Engineer: The target is a protein of the tautomerase enzyme family, and the binder is a nanobody. Where do they meet?

Target: MPLVRIDLNEGRSVEDLQRLSRGIHDAILAEYGIPERDYFHILTEHPRGQIVAQDAGLGFERAGGVVLIQIFTQGGRTQEAKQRLFAAVADELSAAGVAGEDVFIGYVENGAGDWSFGFGRAQYITGELAVPKK

Starting nanobody: QVQLVESGGGLVQAEGSLRLSCLVSGDAFDNAIFGWYRQAPGKQREFVARIIGESFVRYADSVRGRFTISKDNSKKTLYLQMGSLQPEDTAVYYCRLRDRGLYWGQGTQVTVSS

Predicted structure:
């Protein structure tokens, strides 16, 4: 399970937003092998001036094209698998026209028991859903 | 382990067509991203096309409408049908697979004469 929050400035078409969301999901599918329909994205457009994204020392200036991505998922993936995921997301977004400097990813881990997919049950604990293999 | 072997490259005249093949050995998962990249002399490797699943395709703008990516799961083969070829399409073409890791083929040369 990943829950994904995507924050960006207004100005892209609905079709472009759908391409960004699908690209991120395709990267997760390819690197993490989750079920195809394990797809939970929140995409939020912001008025200009409400996203502040500068530089922590890489030596470039960000314009208004940044895509801020927060990936919430259970732990258990290796550092190497996370690095592959970051690269895969950047690749898929590059193919969708987003420059690499505009792809910003934060990764937030919880536990398998921290998910309820519905009905007030923790389906990874009840065994109704299998935790995807790492 | 996954291995990728390209074939089908060669010399072709401008406006001609070629079909590249990439044979995939080993198991690829249903979520794999199959792709074609190319590298012209003195240039960096660039994206050409990719497919995930049966029909989710994407193309570089420079090849849209001229190239078609497809795959045949029963033959474990990825294809790139290249039409309306121009001299600027001259490059080494690489098959790439992303499936819990990144795998490259060795490349096949495509040369388009004017």
């Amino acid at each position: 399970m990943p829950l994904v929050r995507i924050d960006l400035n207004e100005g892209r078409s609905v079709e472009d937003l759908q391409r960004l969301s699908r690209g991120i999901h395709d990267a997760i599918l390819a690197e993490y092998g989750i079920p195809e329909r394990d797809y939970f994205h929140i995409l939020t457009e912001h008025p200009r001036g409400q996203i502040v994204a500068q530089d922590a020392g890489l030596g470039f200036e960000r314009a208004g094209g940044v895509v801020l991505i927060q990936i919430f998922t259970q732990g258990g993936r290796t550092q190497e698998a996370k690095q592959r995921l970051f690269a895969a997301v950047a690749d898929e977004l590059s193919a969708a026209g987003v420059a690499g400097e505009d792809v910003f990813i934060g990764y937030v881990e919880n536990g398998a028991g921290d998910w309820s997919f519905g009905f007030g049950r923790a389906q990874y604990i009840t065994g109704e859903l299998a935790v995807p293999k790492k | 382990q996954v291995q990728l072997v390209e074939s089908g490259g060669g010399l072709v005249q401008a406006e001609g067509s070629l079909r590249l093949s990439c044979l995939v050995s080993g198991d690829a998962f249903d979520n794999a991203i199959f792709g074609w990249y190319r590298q012209a002399p003195g240039k960096q490797r660039e994206f050409v096309a990719r497919i995930i699943g049966e029909s989710f395709v994407r193309y570089a703008d420079s090849v849209r409408g001229r190239f078609t990516i497809s795959k045949d799961n029963s033959k474990k083969t990825l294809y790139l049908q290249m039409g309306s070829l121009q001299p600027e399409d001259t490059a080494v073409y690489y098959c790439r697979l992303r499936d819990r890791g990144l795998y490259w083929g060795q490349g096949t040369q495509v040369t388009v004469s004017s």

Analyst: On a mostly helical surface, where the target's acidic Asp26, Glu31, Asp91 and Glu92 lie among small hydrophobic residues such as Ala30 and Ala95. Numbering is sequential along each chain, not by an antibody scheme. All structures and binding changes here are computed, and none is confirmed by measurement.

Engineer: The starting nanobody is our working design. What does Phe56Met + Gly101Glu do?

Analyst: The mutant is much less likely to bind, by the model, and has no reliable pose. Phe56 in CDR2 had no steady contact, while the backbone of Gly101 in CDR3 hydrogen-bonded to target Glu31. A glutamate there may be repelled.

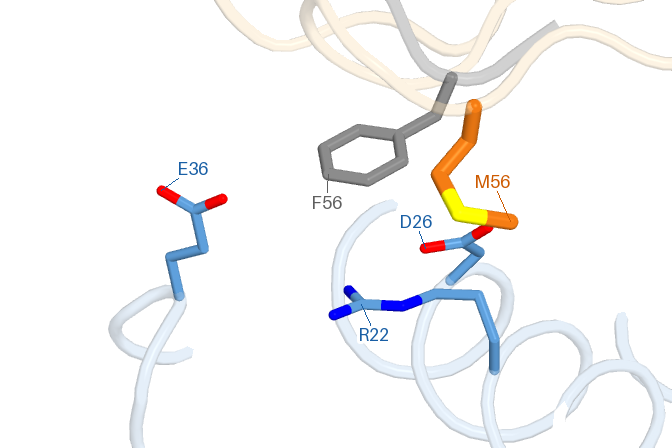
Phe56Met, laid onto the earlier pose near target Arg22, Asp26 and Glu36, with the old side chain gray, the new one orange and target residues blue. Only one of the repeated predictions is pictured each time, with dashes for its possible hydrogen bonds; the description keeps to bonds found in a majority of the models.

Engineer: What about Ile33Leu, in CDR1?

Analyst: It is predicted to bind more tightly and becomes the working design. Leucine covers the same target residues, Asp26, Ala30 and Glu92, but its different branching may seat the neighboring loop better. The binder's Ile52 now rests on target Leu29, Phe56 reaches target Arg22, and Arg58 hydrogen-bonds to the backbone of target Arg19.

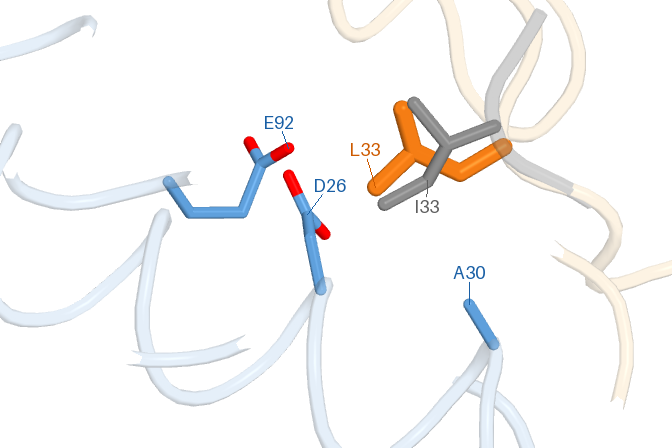
Ile33Leu beside target Asp26, Ala30 and Glu92.

Engineer: And Gly53Ser + Phe56Ser + Asp99Tyr?

Analyst: That is a better predicted binder, so all three swaps carry forward. Phe56 only lay against target Arg22, whereas serine also hydrogen-bonds to it and to target Asp26. Ser53 just reaches target Glu36, and position 99 still grazes target Ala30. Shedding a negative charge near an acidic surface may also help, but the credit can't be divided.

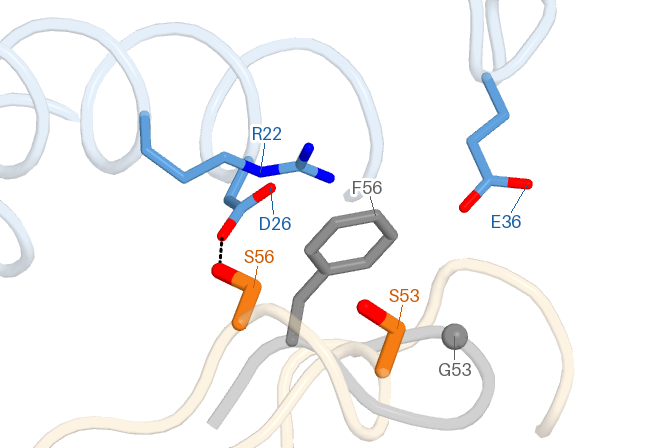
Phe56Ser and Gly53Ser with target Arg22, Asp26 and Glu36.

Engineer: How does Asn31Ile + Arg100Gly fare?

Analyst: It is expected to be a much weaker binder. Gly100 keeps the backbone hydrogen bond to target Ala30 but lacks the side chain that bonded to the backbone of target Lys134. Ser56 also loses its hydrogen bond to target Arg22. Position 31 makes only glancing contact either way, so I suspect the missing arginine.

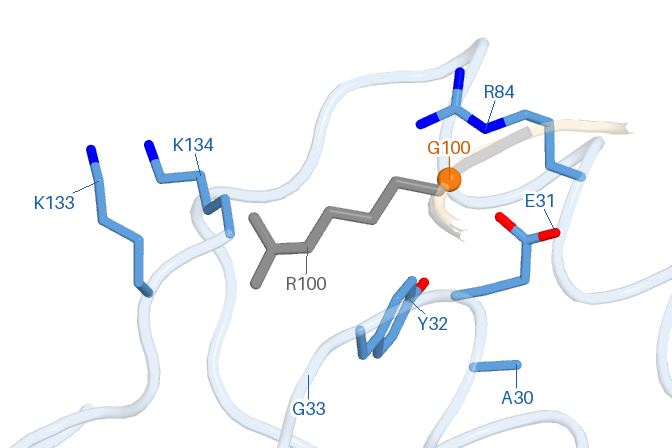
Arg100Gly near target Ala30, Glu31 and Lys134.

Engineer: Asn31Arg + Ser53Ile?

Analyst: This mutant is predicted to bind more weakly. Arg31 merely skims the target's loop around Gly33. Ile53 presses on target Glu36, which serine only brushed, and Ser56 no longer lies against target Arg22. A hydrophobic group against a carboxylate may be a poor match.

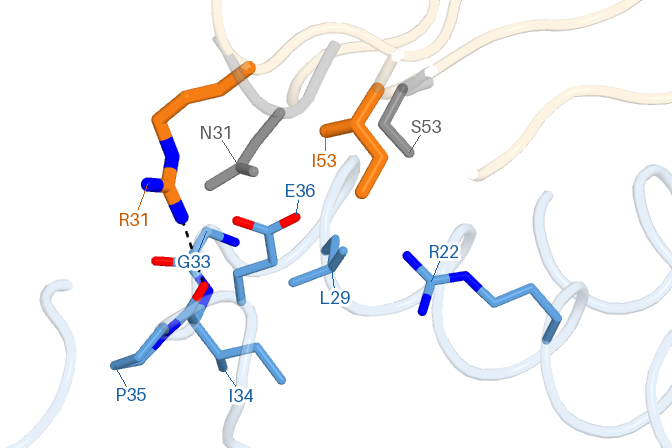
Asn31Arg and Ser53Ile near target Gly33, Ile34, Pro35 and Glu36.

Engineer: What happens with Arg96Tyr + Arg98Ser in CDR3?

Analyst: By the model it is far less likely to bind, with no dependable placement on the target. Both arginines formed salt bridges with target Asp91. Arg98 also paired with target Glu31 and lay across target Ala30 and Ala88. Neutral replacements probably leave those acids without partners.

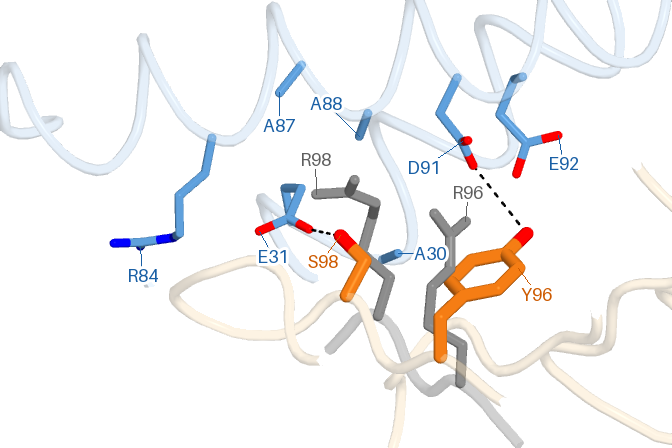
Arg96Tyr and Arg98Ser with target Glu31, Ala88 and Asp91.

Engineer: And Val57Ile + Arg58Leu in CDR2?

Analyst: We get a better predicted binder, which becomes the working design. Arg58 hydrogen-bonded to the backbone of target Arg19, but brought two positive charges together. Leucine keeps the packing against target Arg19, Ala95 and Ala96 without that repulsion, a plausible reason for the gain. Position 57 stays out of contact, while the binder's Arg96 gains a salt bridge to target Glu92, and Arg100 bonds to the backbone of target Tyr32.

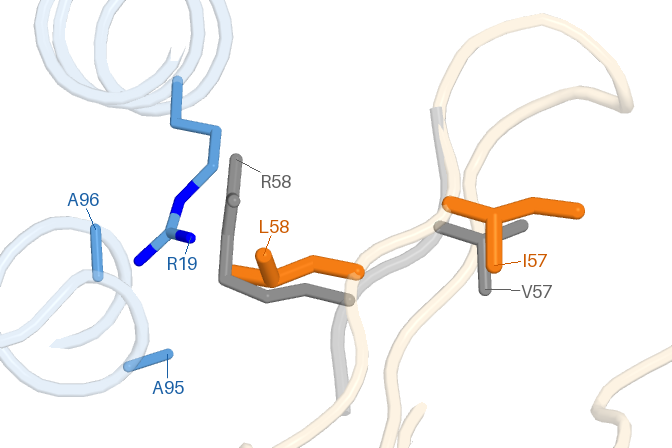
Arg58Leu and Val57Ile near target Arg19, Ala95 and Ala96.

Engineer: What does Asn31Met + Leu33Asn give?

Analyst: A far poorer predicted binder. Asn33 hydrogen-bonds to target Glu92 where leucine packed against it, and Met31 lacks asparagine's contact with target Leu29. The binder's Ile52 also leaves that leucine, and Arg96 loses its bridge to target Glu92. The new hydrogen bond seems a poor trade for hydrophobic packing.

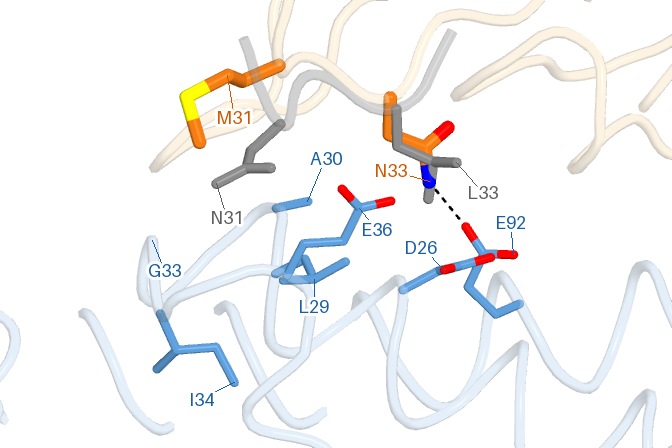
Leu33Asn and Asn31Met near target Leu29, Ala30 and Glu92.

Engineer: Asn31Ser + Arg50Tyr + Arg100Trp?

Analyst: Binding is much less likely, by the model, and no trustworthy pose emerges. Arg50 in CDR2 bridged target Asp26 and Glu92, and Arg100 bonded to the backbone of target Tyr32 and Lys134. Aromatic rings lack arginine's charge and flexible reach, which probably matters more than position 31's contact with target Leu29.

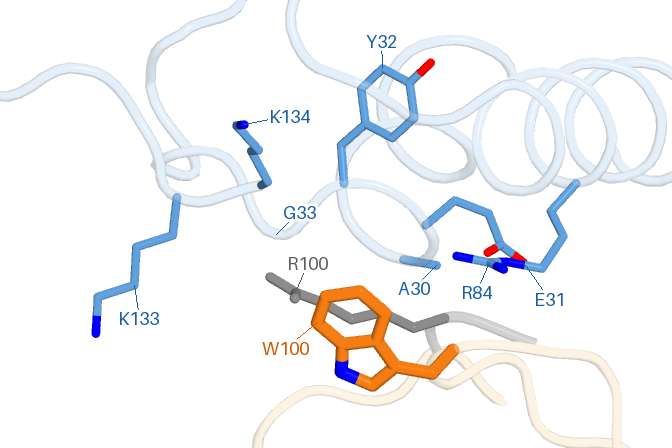
Arg100Trp, laid onto the earlier pose near target Ala30, Tyr32 and Lys134.

Engineer: How about Ala28Val + Phe34Ile in CDR1?

Analyst: It is predicted to bind about as tightly, so the working design stands. Neither position has steady contact with the target, before or after.

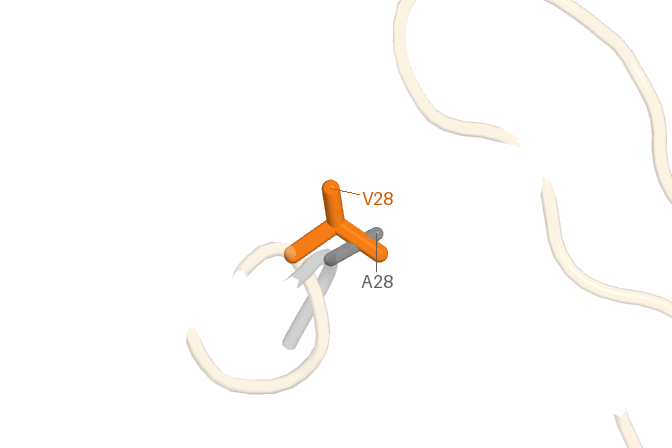
Ala28Val, with no target residue close enough to draw.

Engineer: And Leu33Ala + Ile52Val + Arg98Gly?

Analyst: That is expected to be a far weaker binder, and its pose is uncertain. Each swap shortens a contacting side chain: Leu33 lay on target Glu92, Ile52 on target Asp26 and Leu29, and Arg98 bridged target Glu31 and Asp91. Lost packing and lost charge could both contribute.

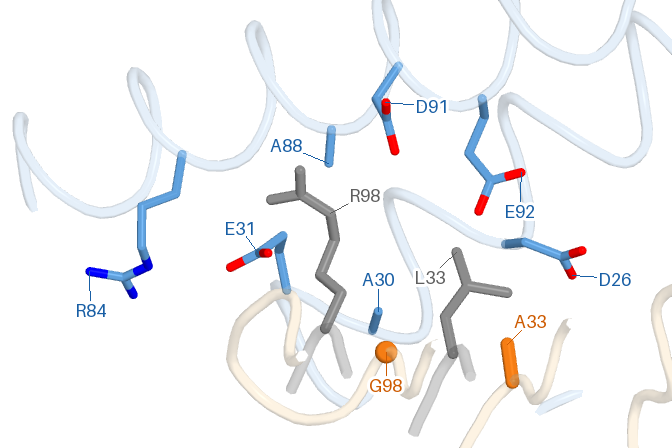
Arg98Gly and Leu33Ala near target Glu31, Asp91 and Glu92.

Engineer: What comes of Asn31Ala + Ser56Gly + Tyr99Leu?

Analyst: Predicted binding is essentially unchanged, and the swaps aren't kept. Ala31 leaves target Leu29, Leu99 grazes target Ala30 as tyrosine did, and Gly56 gives up the hydrogen bonds to target Arg22 and Asp26. Those bonds therefore look dispensable, though new packing of the binder's Arg50 on target Asp26 may compensate.

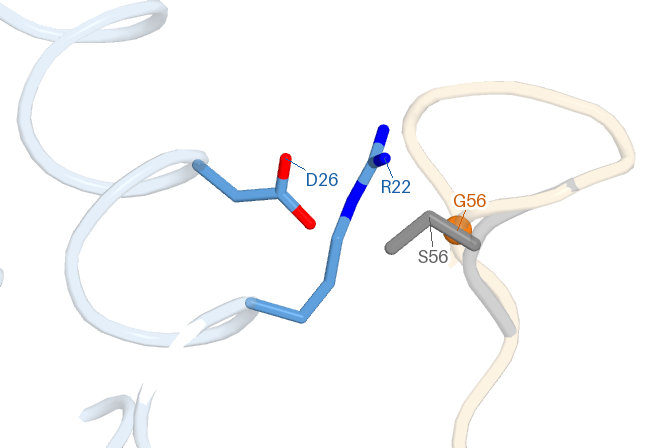
Ser56Gly beside target Arg22 and Asp26.

Engineer: Ser56Lys + Arg100Gln?

Analyst: The mutant is predicted to bind much more weakly. Lys56 replaces serine's hydrogen bonds with a positive charge beside target Arg22. Gln100 holds the backbone bond to target Ala30 but loses arginine's bonds to the backbone of target Tyr32 and Lys134. Either swap could be responsible.

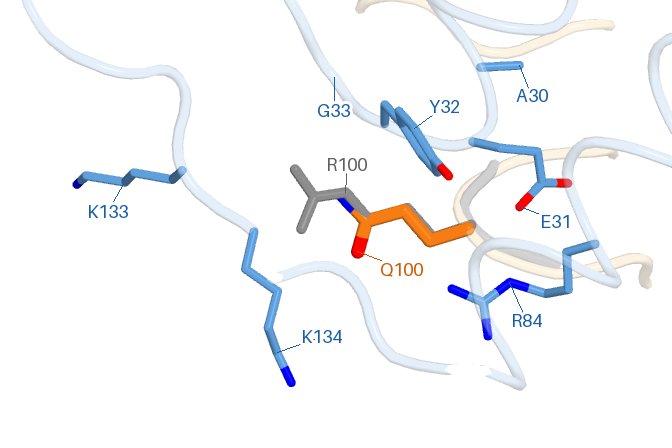
Arg100Gln near target Ala30, Tyr32 and Lys134.

Engineer: What about Ser55Glu alone?

Analyst: It is neither more nor less likely to bind, by the model, so the working design stays. This CDR2 position makes no steady target contact with either side chain.

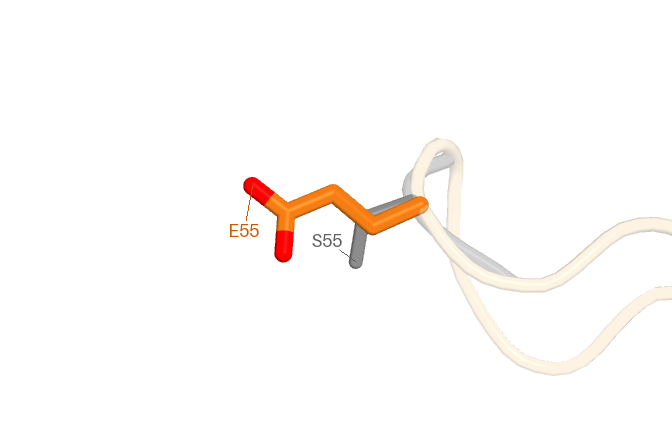
Ser55Glu, with no target residue near enough to show.

Engineer: And Tyr99Trp + Gly101Phe?

Analyst: It is a much poorer predicted binder. Trp99 still only brushes target Ala30. Phe101 leans on target Arg84, but glycine's backbone bond to target Glu31 is gone, and the binder's Arg100 trades its bond to target Tyr32 for one to Arg84. The added bulk may displace CDR3.

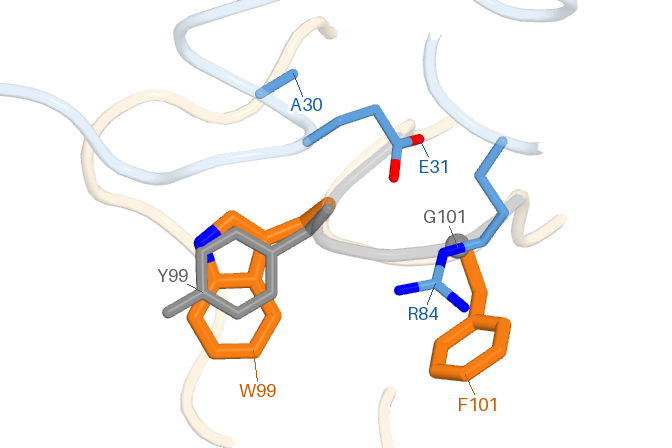
Gly101Phe and Tyr99Trp with target Ala30, Glu31 and Arg84.

Engineer: How does Asn31Lys + Phe34Ile + Ser55Glu do?

Analyst: It is expected to be a stronger binder and becomes the working design. None of the new side chains steadily touches the target, and position 31 loses its contact with target Leu29. The binder's Arg50 gains packing on target Asp26, while Arg96 loses its bridge to target Glu92. The contacts don't explain this gain.

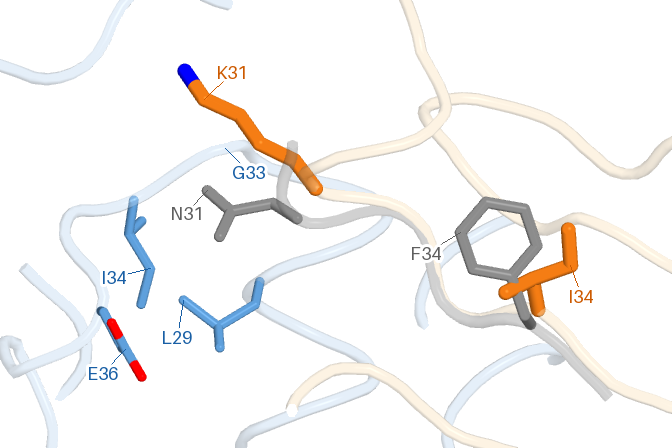
Asn31Lys and Phe34Ile near target Leu29, Gly33 and Glu36.

Engineer: Arg50Gln + Ile52Thr + Arg100Val?

Analyst: The model finds it far less likely to bind and cannot place it reliably. The swaps remove Arg50's salt bridges to target Asp26 and Glu92, Ile52's hydrophobic bulk against target Leu29, and the side chain with which Arg100 bonded to the backbone of target Tyr32, Lys133 and Lys134. Their separate costs are unknown.

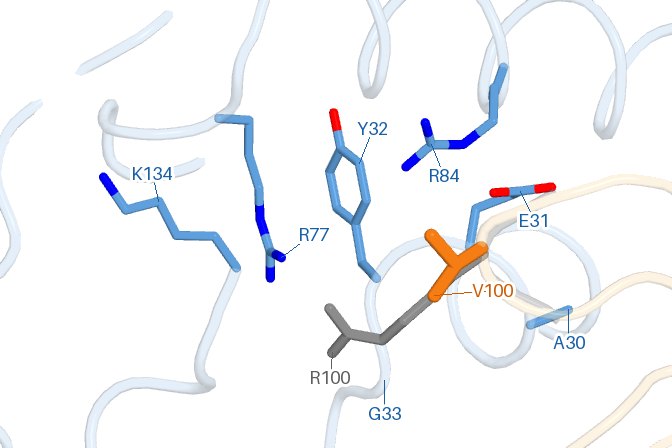
Arg100Val, laid onto the earlier pose near target Ala30, Tyr32 and Lys134.

Engineer: Which design is best overall?

Analyst: The one carrying Asn31Lys + Ile33Leu + Phe34Ile + Gly53Ser + Ser55Glu + Phe56Ser + Val57Ile + Arg58Leu + Asp99Tyr. It is predicted to bind far more tightly than the start, with a confidently modelled interface.

Final nanobody: QVQLVESGGGLVQAEGSLRLSCLVSGDAFDKALIGWYRQAPGKQREFVARIISEESILYADSVRGRFTISKDNSKKTLYLQMGSLQPEDTAVYYCRLRYRGLYWGQGTQVTVSS

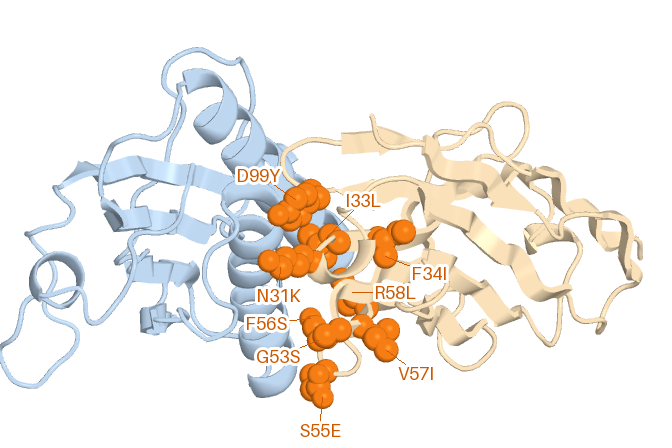
The final complex, with the target pale blue, the binder pale orange and side chains that differ from the start as orange spheres.

Engineer: So what does this target want from a binder?

Analyst: The predictions favor arginines at binder positions 50, 96 and 98, facing target Asp26, Glu31, Asp91 and Glu92, and another at 100 to reach the backbone of the target's Tyr32 and C-terminus. Every mutant replacing one of these fared far worse, though always alongside other swaps.

They also favor hydrophobic packing by the binder's Leu33, Ile52 and Leu58, with framework Phe47 on target Ala95, a small residue at 56, and glycine at 101. Binder positions 28, 34 and 55 appear tolerant. The predictions argue against shrinking position 33 or making it polar, adding bulk or negative charge at 101, and placing positive charge at 56 or 58, beside the target's own Arg22 and Arg19.